How does a protein grip a surface that mixes flexible, oily side chains with polar groups that are just as comfortable in water? It must cover the former without stranding the latter. That is the problem posed by this site on a bacterial lipoyl-binding domain-containing protein, and our binder is a nanobody.

Target sequence: MSEQIELQTSGNMWKVLVKVGDTVTQGQDLFIMEVMKMEVPHQAGISGTVVEVNVKEGEEGLDAGMIAIVIE

Starting nanobody: QVQLQESGGGLVQAGGSLRLSCAASGSGSTTYIMGWYRQAPGKEREFVATINLEGNTAYADSVKGRFTISRDNAKNTVYLQMNSLKPEDTAVYYCAVVVLYNGSFSDLQEYWGQGTQVTVSS

Every structure and outcome here is computed, and none is measured. Numbering runs sequentially along each chain, without an antibody scheme.

At the start, the nanobody's Ile33, Tyr37, Thr50, Ala96 and Val98 surround the target's Met36, with Thr50 also hydrogen-bonding to its backbone. Ile33 and Asn52 meet the target's Met38, and Phe47 its Lys37. The third binding loop, CDR3, reaches the target's Gln8, Thr9, Val40 and Pro41.

Each design modifies the baseline, the best design so far. Substitutions are always in the nanobody, and the residues they contact belong to the target.

## Design 1

What does Ala58Asp+Gln109Tyr+Glu110Gln do to the predicted strength of the complex?

Result: Nothing notable. Position 58 in CDR2 still only grazes Lys37 and Met38. In CDR3, Tyr109 brushes Gln8 and Thr9 where glutamine had no stable partner, and Gln110 presses on Met36, which glutamate only skimmed. However, Thr50 stops packing against Met36, and Ser106 loses its hydrogen bond to Gln8. Gains and losses may cancel, and the baseline stays.

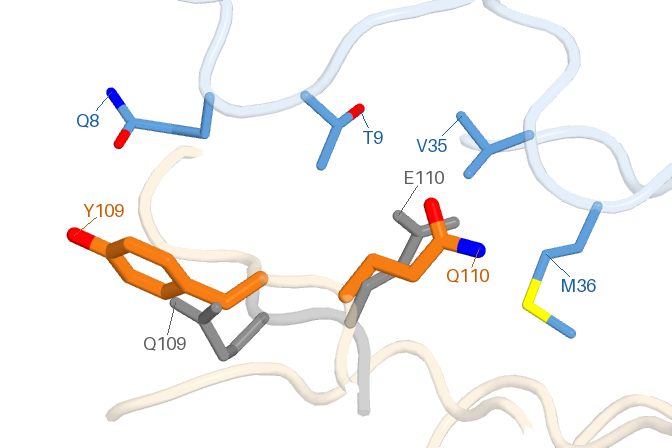
Glu110Gln and Gln109Tyr near the target's Gln8, Thr9, Val35 and Met36, with old side chains gray, new ones orange and target residues blue. Throughout, dashed lines are the polar contacts of just the one model drawn; the text goes by what most predictions agree on, which may be fewer bonds.

## Design 2

Is binding predicted to get better or worse with Tyr32Arg+Gly35Lys+Asp107Asn?

Result: Much worse, most likely. Tyr32 and Gly35 in CDR1 lie lightly against Glu39 and Met36 respectively, and Asp107 in CDR3 against Gln8. The variant finds no reliable binding position. A long, charged lysine may crowd the oily Met36, though any of the substitutions could be responsible.

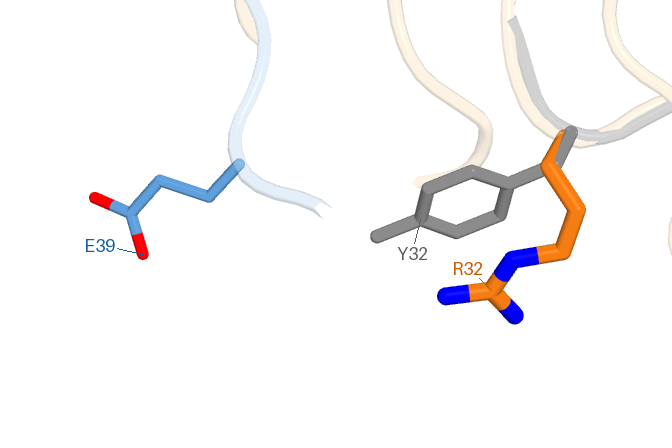
Tyr32Arg near the target's Glu39, with the variant overlaid on the baseline's pose.

## Design 3

Assume we introduce Asn102Gly+Ser106Thr+Gln109Tyr, all in CDR3. Is binding predicted to drop?

Result: No, it is predicted to stay level. Position 102 has no lasting contact either way. Thr106 rests against Gln43 in place of serine's backbone hydrogen bond to Gln8. Tyr109 again brushes Gln8 and Thr9, while Leu108 loses its packing on Gln8. This looks like an even trade, and nothing is kept.

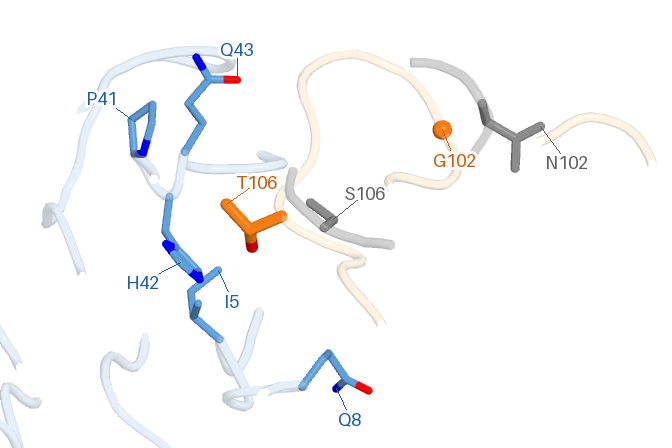
Ser106Thr and Asn102Gly, with the target's Gln8, Pro41, His42 and Gln43.

## Design 4

What does Ala96Leu+Phe105Trp do to the modelled strength of the complex?

Result: It weakens it. In the baseline's CDR3, Ala96 sits against Met36, and Phe105 covers Val40 and Pro41. Both replacements are hydrophobic but larger, and the variant's placement is uncertain. Perhaps one or both lack room.

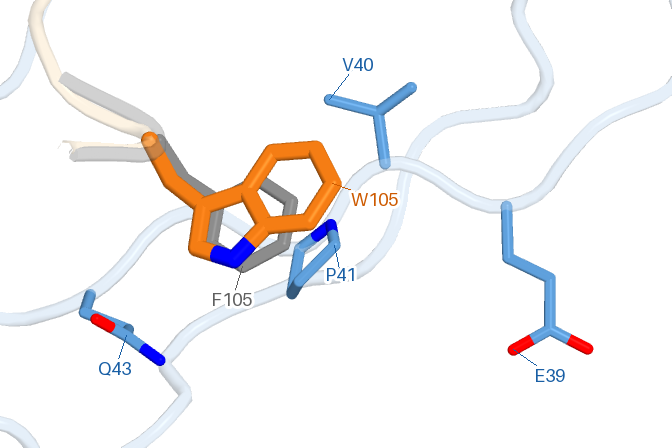
Phe105Trp beside the target's Glu39, Val40, Pro41 and Gln43.

## Design 5

Should we expect better or worse binding from Ala58Asp alone?

Result: Most likely neither. A carboxylate near the target's Lys37 might suggest a salt bridge, but aspartate, like alanine, only grazes Lys37 and Met38. Thr50 again loses its packing on Met36. Nearby opposite charges need not pair, and the baseline stands.

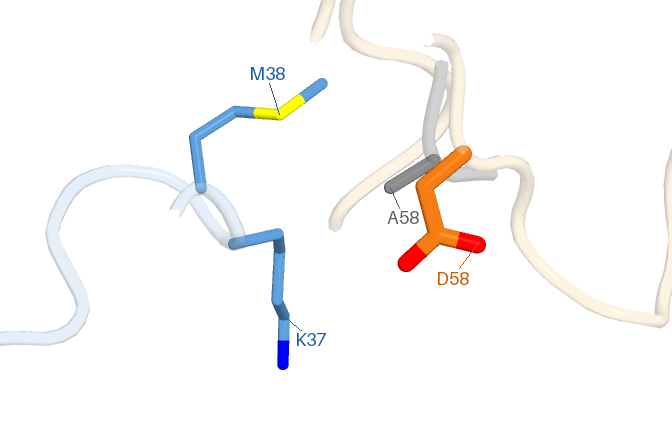
Ala58Asp near the target's Lys37 and Met38.

## Design 6

Suppose we make Ile33Thr. Is binding predicted to drop?

Result: Yes, sharply. Ile33 in CDR1 lies against both Met36 and Met38, and with threonine no dependable complex emerges. Threonine keeps the branched shape but is shorter and carries a hydroxyl. Since this is the only change, we can infer that the methionines favor isoleucine's larger, nonpolar surface.

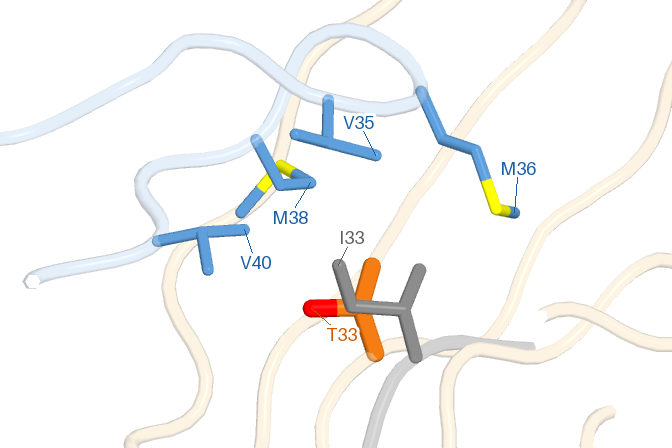
Ile33Thr among the target's Val35, Met36, Met38 and Val40.

## Design 7

How does Ile33Gly+Thr57Leu+Asp107Ser affect the predicted strength of the complex?

Result: It weakens it greatly, leaving no credible arrangement. Glycine removes the side chain that meets Met36 and Met38, whereas Thr57 in CDR2 and Asp107 only skim Met38 and Gln8 respectively. Design 6 makes position 33 the chief suspect, without clearing the others.

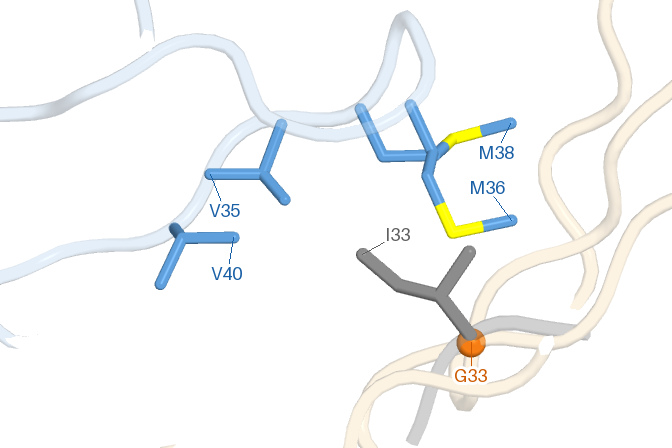
Ile33Gly overlaid on the baseline's pose, with the target's Val35, Met36, Met38 and Val40.

## Design 8

Does predicted binding get better or worse with Val97Arg+Ser106Glu?

Result: Worse, most likely. In CDR3, Val97 is at the fringe of Met36, and Ser106 makes a backbone hydrogen bond to Gln8. Both become longer and charged, which could disturb the loop. The variant's position is too uncertain for contacts to explain the loss.

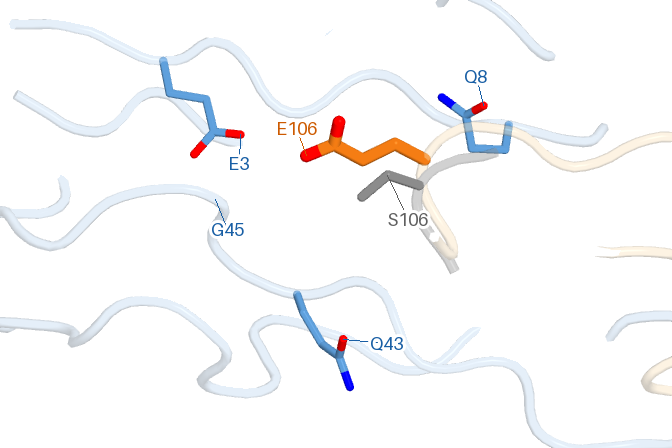
Ser106Glu overlaid on the baseline's pose, with the target's Glu3, Gln8, Gln43 and Gly45.

## Design 9

Assume we introduce Ala58Asn+Leu108Val. Is binding predicted to drop?

Result: Yes, it is. Ala58 sits at the edge of Lys37 and Met38, while Leu108 in CDR3 lies against Gln8, Thr9 and Val40. Valine is also hydrophobic, but shorter. Without a trustworthy placement of the variant, we cannot say which substitution is responsible.

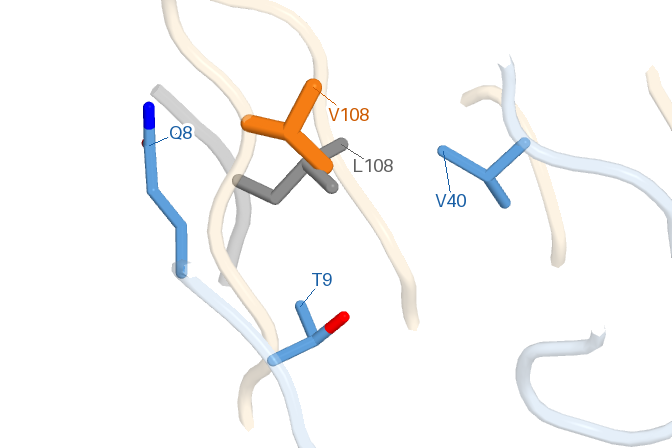
Leu108Val near the target's Gln8, Thr9 and Val40.

## Design 10

What does Asn52Lys do to the computed strength of the complex?

Result: It weakens it. Asn52 in CDR2 rests against Met38, and the lysine variant settles into no clear position. The target's Glu39 is nearby, yet adding a positive charge does not help. The compact, neutral asparagine probably fits better beside the methionine.

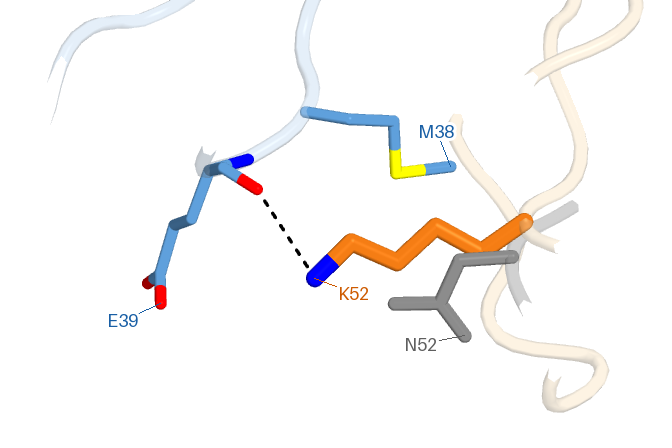
Asn52Lys beside the target's Met38 and Glu39.

## Design 11

Is binding expected to get better or worse with Asn56Asp+Leu108Val?

Result: Better, most likely, and this becomes the baseline. Position 56 in CDR2 only grazes Met38, before and after. Val108 keeps leucine's contact with Val40 but exchanges Gln8 and Thr9 for His42. Ser106 loses its bond to Gln8, while Gln109 now leans on that residue. Phe105 gains packing and a backbone-to-backbone hydrogen bond with Gln43.

CDR3 seems to seat itself better along the target's strand. Yet Design 9 also contains Leu108Val, so valine cannot take the credit alone.

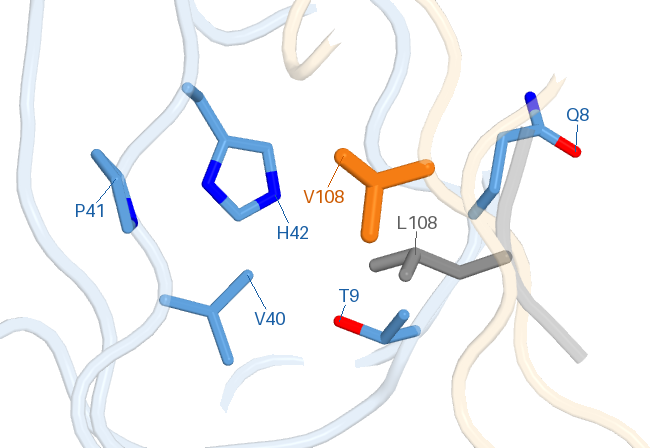
Leu108Val with the target's Gln8, Thr9, Val40, Pro41 and His42.

## Design 12

Suppose we make Ile33Gln+Gly35Glu+Asn52Val. Is binding predicted to drop?

Result: Yes, steeply, with no convincing complex. Ile33 covers both methionines, Gly35 borders Met36, and Asn52 meets Met38. A polar amide and a charged carboxylate plausibly suit this oily patch poorly, though their effects cannot be separated from valine's.

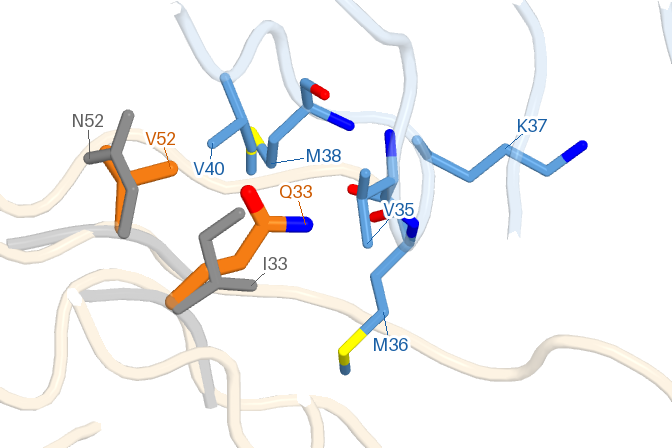
Ile33Gln and Asn52Val overlaid on the baseline's pose, with the target's Met36, Lys37 and Met38.

## Design 13

What does Gln109Arg do to the predicted strength of the complex?

Result: It strengthens it, and arginine joins the baseline. This CDR3 position packs against Gln8 both before and after. Arginine's length and polar tip may suit that neighbor, but the contacts do not explain the gain.

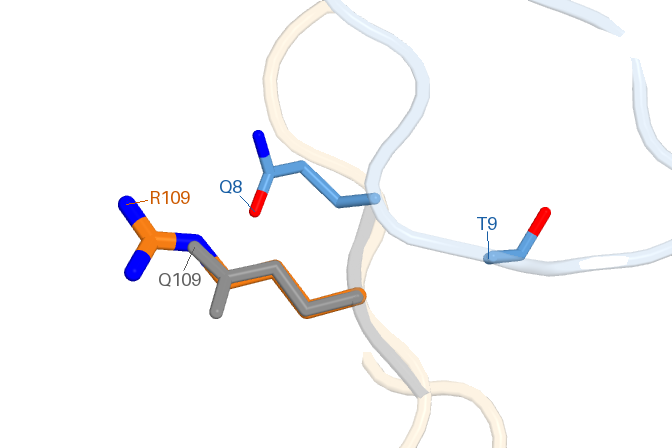
Gln109Arg beside the target's Gln8 and Thr9.

## Design 14

Should we expect better or worse binding from Ile51Thr+Asn102Gly+Ser106Thr?

Result: Better, most likely, and all three carry forward. Position 51 in CDR2 still just skims Met38, and position 102 still has no stable partner. Where Ser106 brushed Gln43, Ala44 and Gly45, threonine sits firmly against Gln43 and Gly45. Glu110 also gains packing on Met36.

Threonine's extra methyl group may improve the fit. But Asn102Gly and Ser106Thr bring no net gain in Design 3, so any benefit may depend on the accompanying residues.

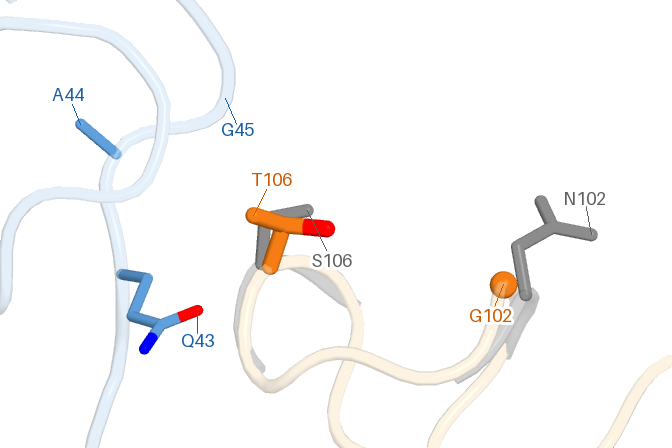
Ser106Thr and Asn102Gly, with the target's Gln43, Ala44 and Gly45.

## Design 15

Assume we introduce Val108Ala. Is binding predicted to drop?

Result: Yes, by a large margin. Valine lies against Val40 and His42, whereas alanine merely grazes Gln8. Phe105 and Thr106 pick up His42, but Phe105 loses its packing and backbone bond with Gln43, and Val98 lets go of Met36. Valine's bulk apparently helps hold the whole loop in place.

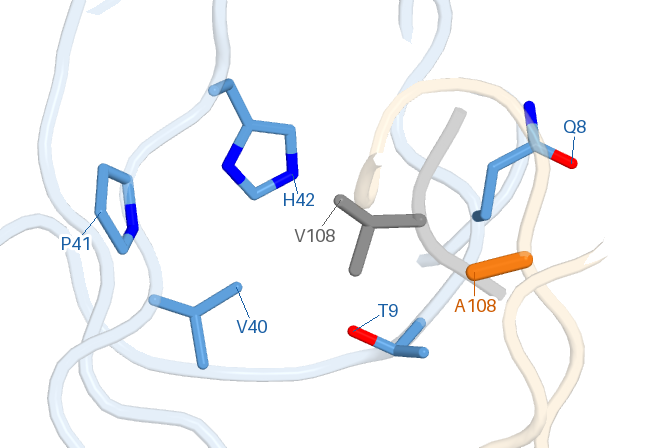
Val108Ala with the target's Gln8, Thr9, Val40, Pro41 and His42.

## Design 16

What does Val108Asn+Glu110Thr do to the modelled strength of the complex?

Result: It weakens it. Asn108 keeps the Val40 contact and hydrogen-bonds to His42, while Thr106 gains His42 and a bond to Gln43's backbone. Both Phe105 and Thr106, however, stop packing on Gln43, and Phe105 loses its backbone bond there.

In the baseline, Glu110 pairs its backbone with Gln8's, bonds to Ser10's backbone, and packs against Thr9 and Met36. Threonine only skims Thr9, Val35 and Met36. The new hydrogen bonds seem not to repay these combined losses.

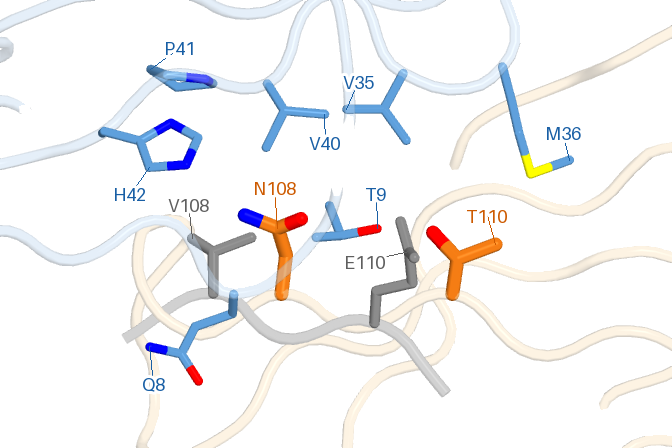
Glu110Thr and Val108Asn, with the target's Gln8, Thr9, Met36, Val40 and His42.

## Design 17

Is binding predicted to get better or worse with Ile33Val+Ala96Asn+Val108Gly?

Result: Far worse, most likely, with no reliable placement. Valine shortens the side chain against Met36 and Met38, asparagine brings polarity to Ala96's contact with Met36, and glycine removes the side chain against Val40 and His42. Each could cost hydrophobic packing, in shares we cannot tell.

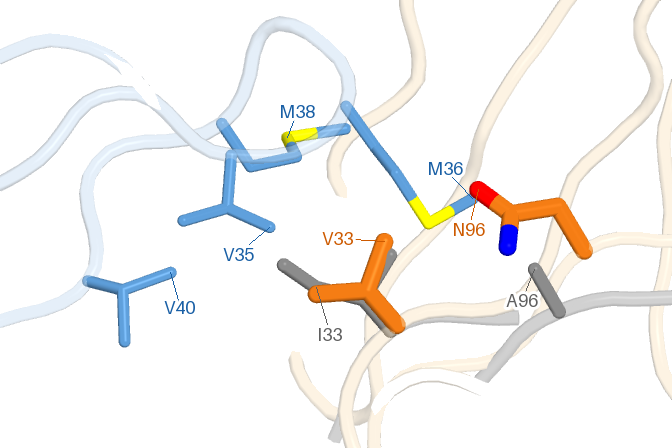
Ile33Val and Ala96Asn among the target's Val35, Met36, Met38 and Val40.

## Design 18

Suppose we make Thr57Ile+Phe105Arg. Is binding predicted to drop?

Result: Yes, heavily. Position 57 still only brushes Met38. Arg105 keeps phenylalanine's packing on Gln43, but loses Val40, Pro41 and the backbone bond to Gln43. The nanobody's Trp112 gains contact with Met36, while Glu110 loses its bonds to Gln8 and Ser10. A charged chain is probably a poor replacement for a ring over valine and proline, although it is not tested alone.

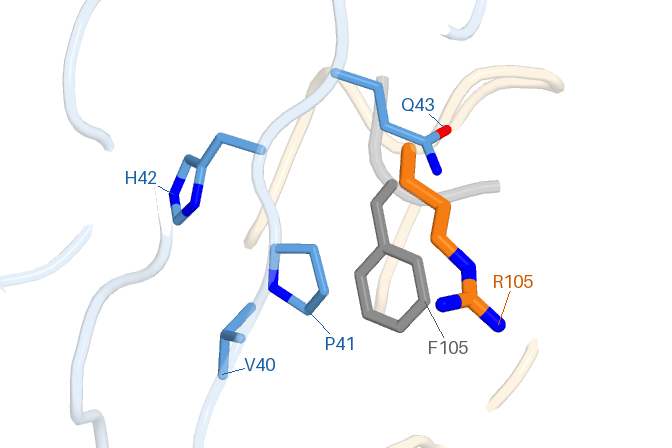
Phe105Arg beside the target's Val40, Pro41, His42 and Gln43.

## What the target asks of a binder

The best overall is Design 14, which carries Ile51Thr+Asn56Asp+Asn102Gly+Ser106Thr+Leu108Val+Gln109Arg. It is predicted to bind far better than the starting nanobody, with a well-defined modelled interface.

Final nanobody: QVQLQESGGGLVQAGGSLRLSCAASGSGSTTYIMGWYRQAPGKEREFVATTNLEGDTAYADSVKGRFTISRDNAKNTVYLQMNSLKPEDTAVYYCAVVVLYGGSFTDVREYWGQGTQVTVSS

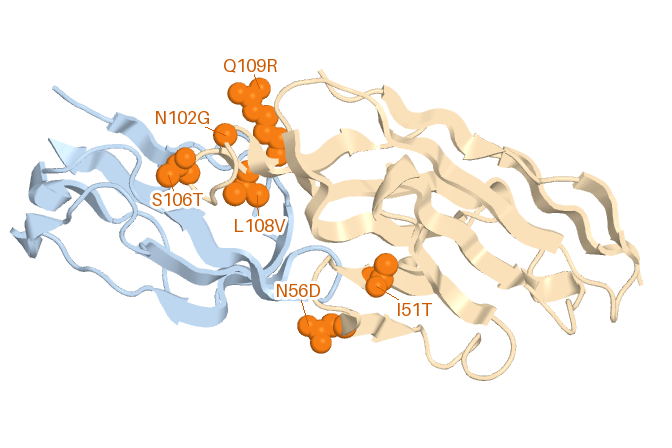
The final complex, with the target pale blue, the nanobody pale orange and side chains that differ from the start as orange spheres.

First, the predictions favor a snug, largely nonpolar cradle for the target's Met36 and Met38. The nanobody's Ile33 spans both, supported by Tyr37, Thr50, Ala96 and Val98 around Met36, and by Asn52 and Asp56 at Met38. Thr50 also bonds to Met36's backbone, and Phe47 rests against Lys37.

Second, they favor a CDR3 fitted along the target's strand from Val40 to Gln43. That means an aromatic Phe105 over Val40 and Pro41 with its backbone paired to Gln43, a small Thr106 against Gln43 and Gly45, and a branched, hydrophobic Val108 against Val40 and His42. Long polar side chains suit the neighboring edge, with Arg109 against Gln8 and Glu110 bonding to the backbones of Gln8 and Ser10.

The predictions disfavor threonine at binder position 33, lysine at 52 and alanine at 108. With less certainty, because the substitutions come in groups, they also disfavor added bulk or charge at 35, 96 and 105, and a shorter side chain at 110. Above all, they favor preserving the close packing and backbone hydrogen bonds that hold the nanobody against these patches.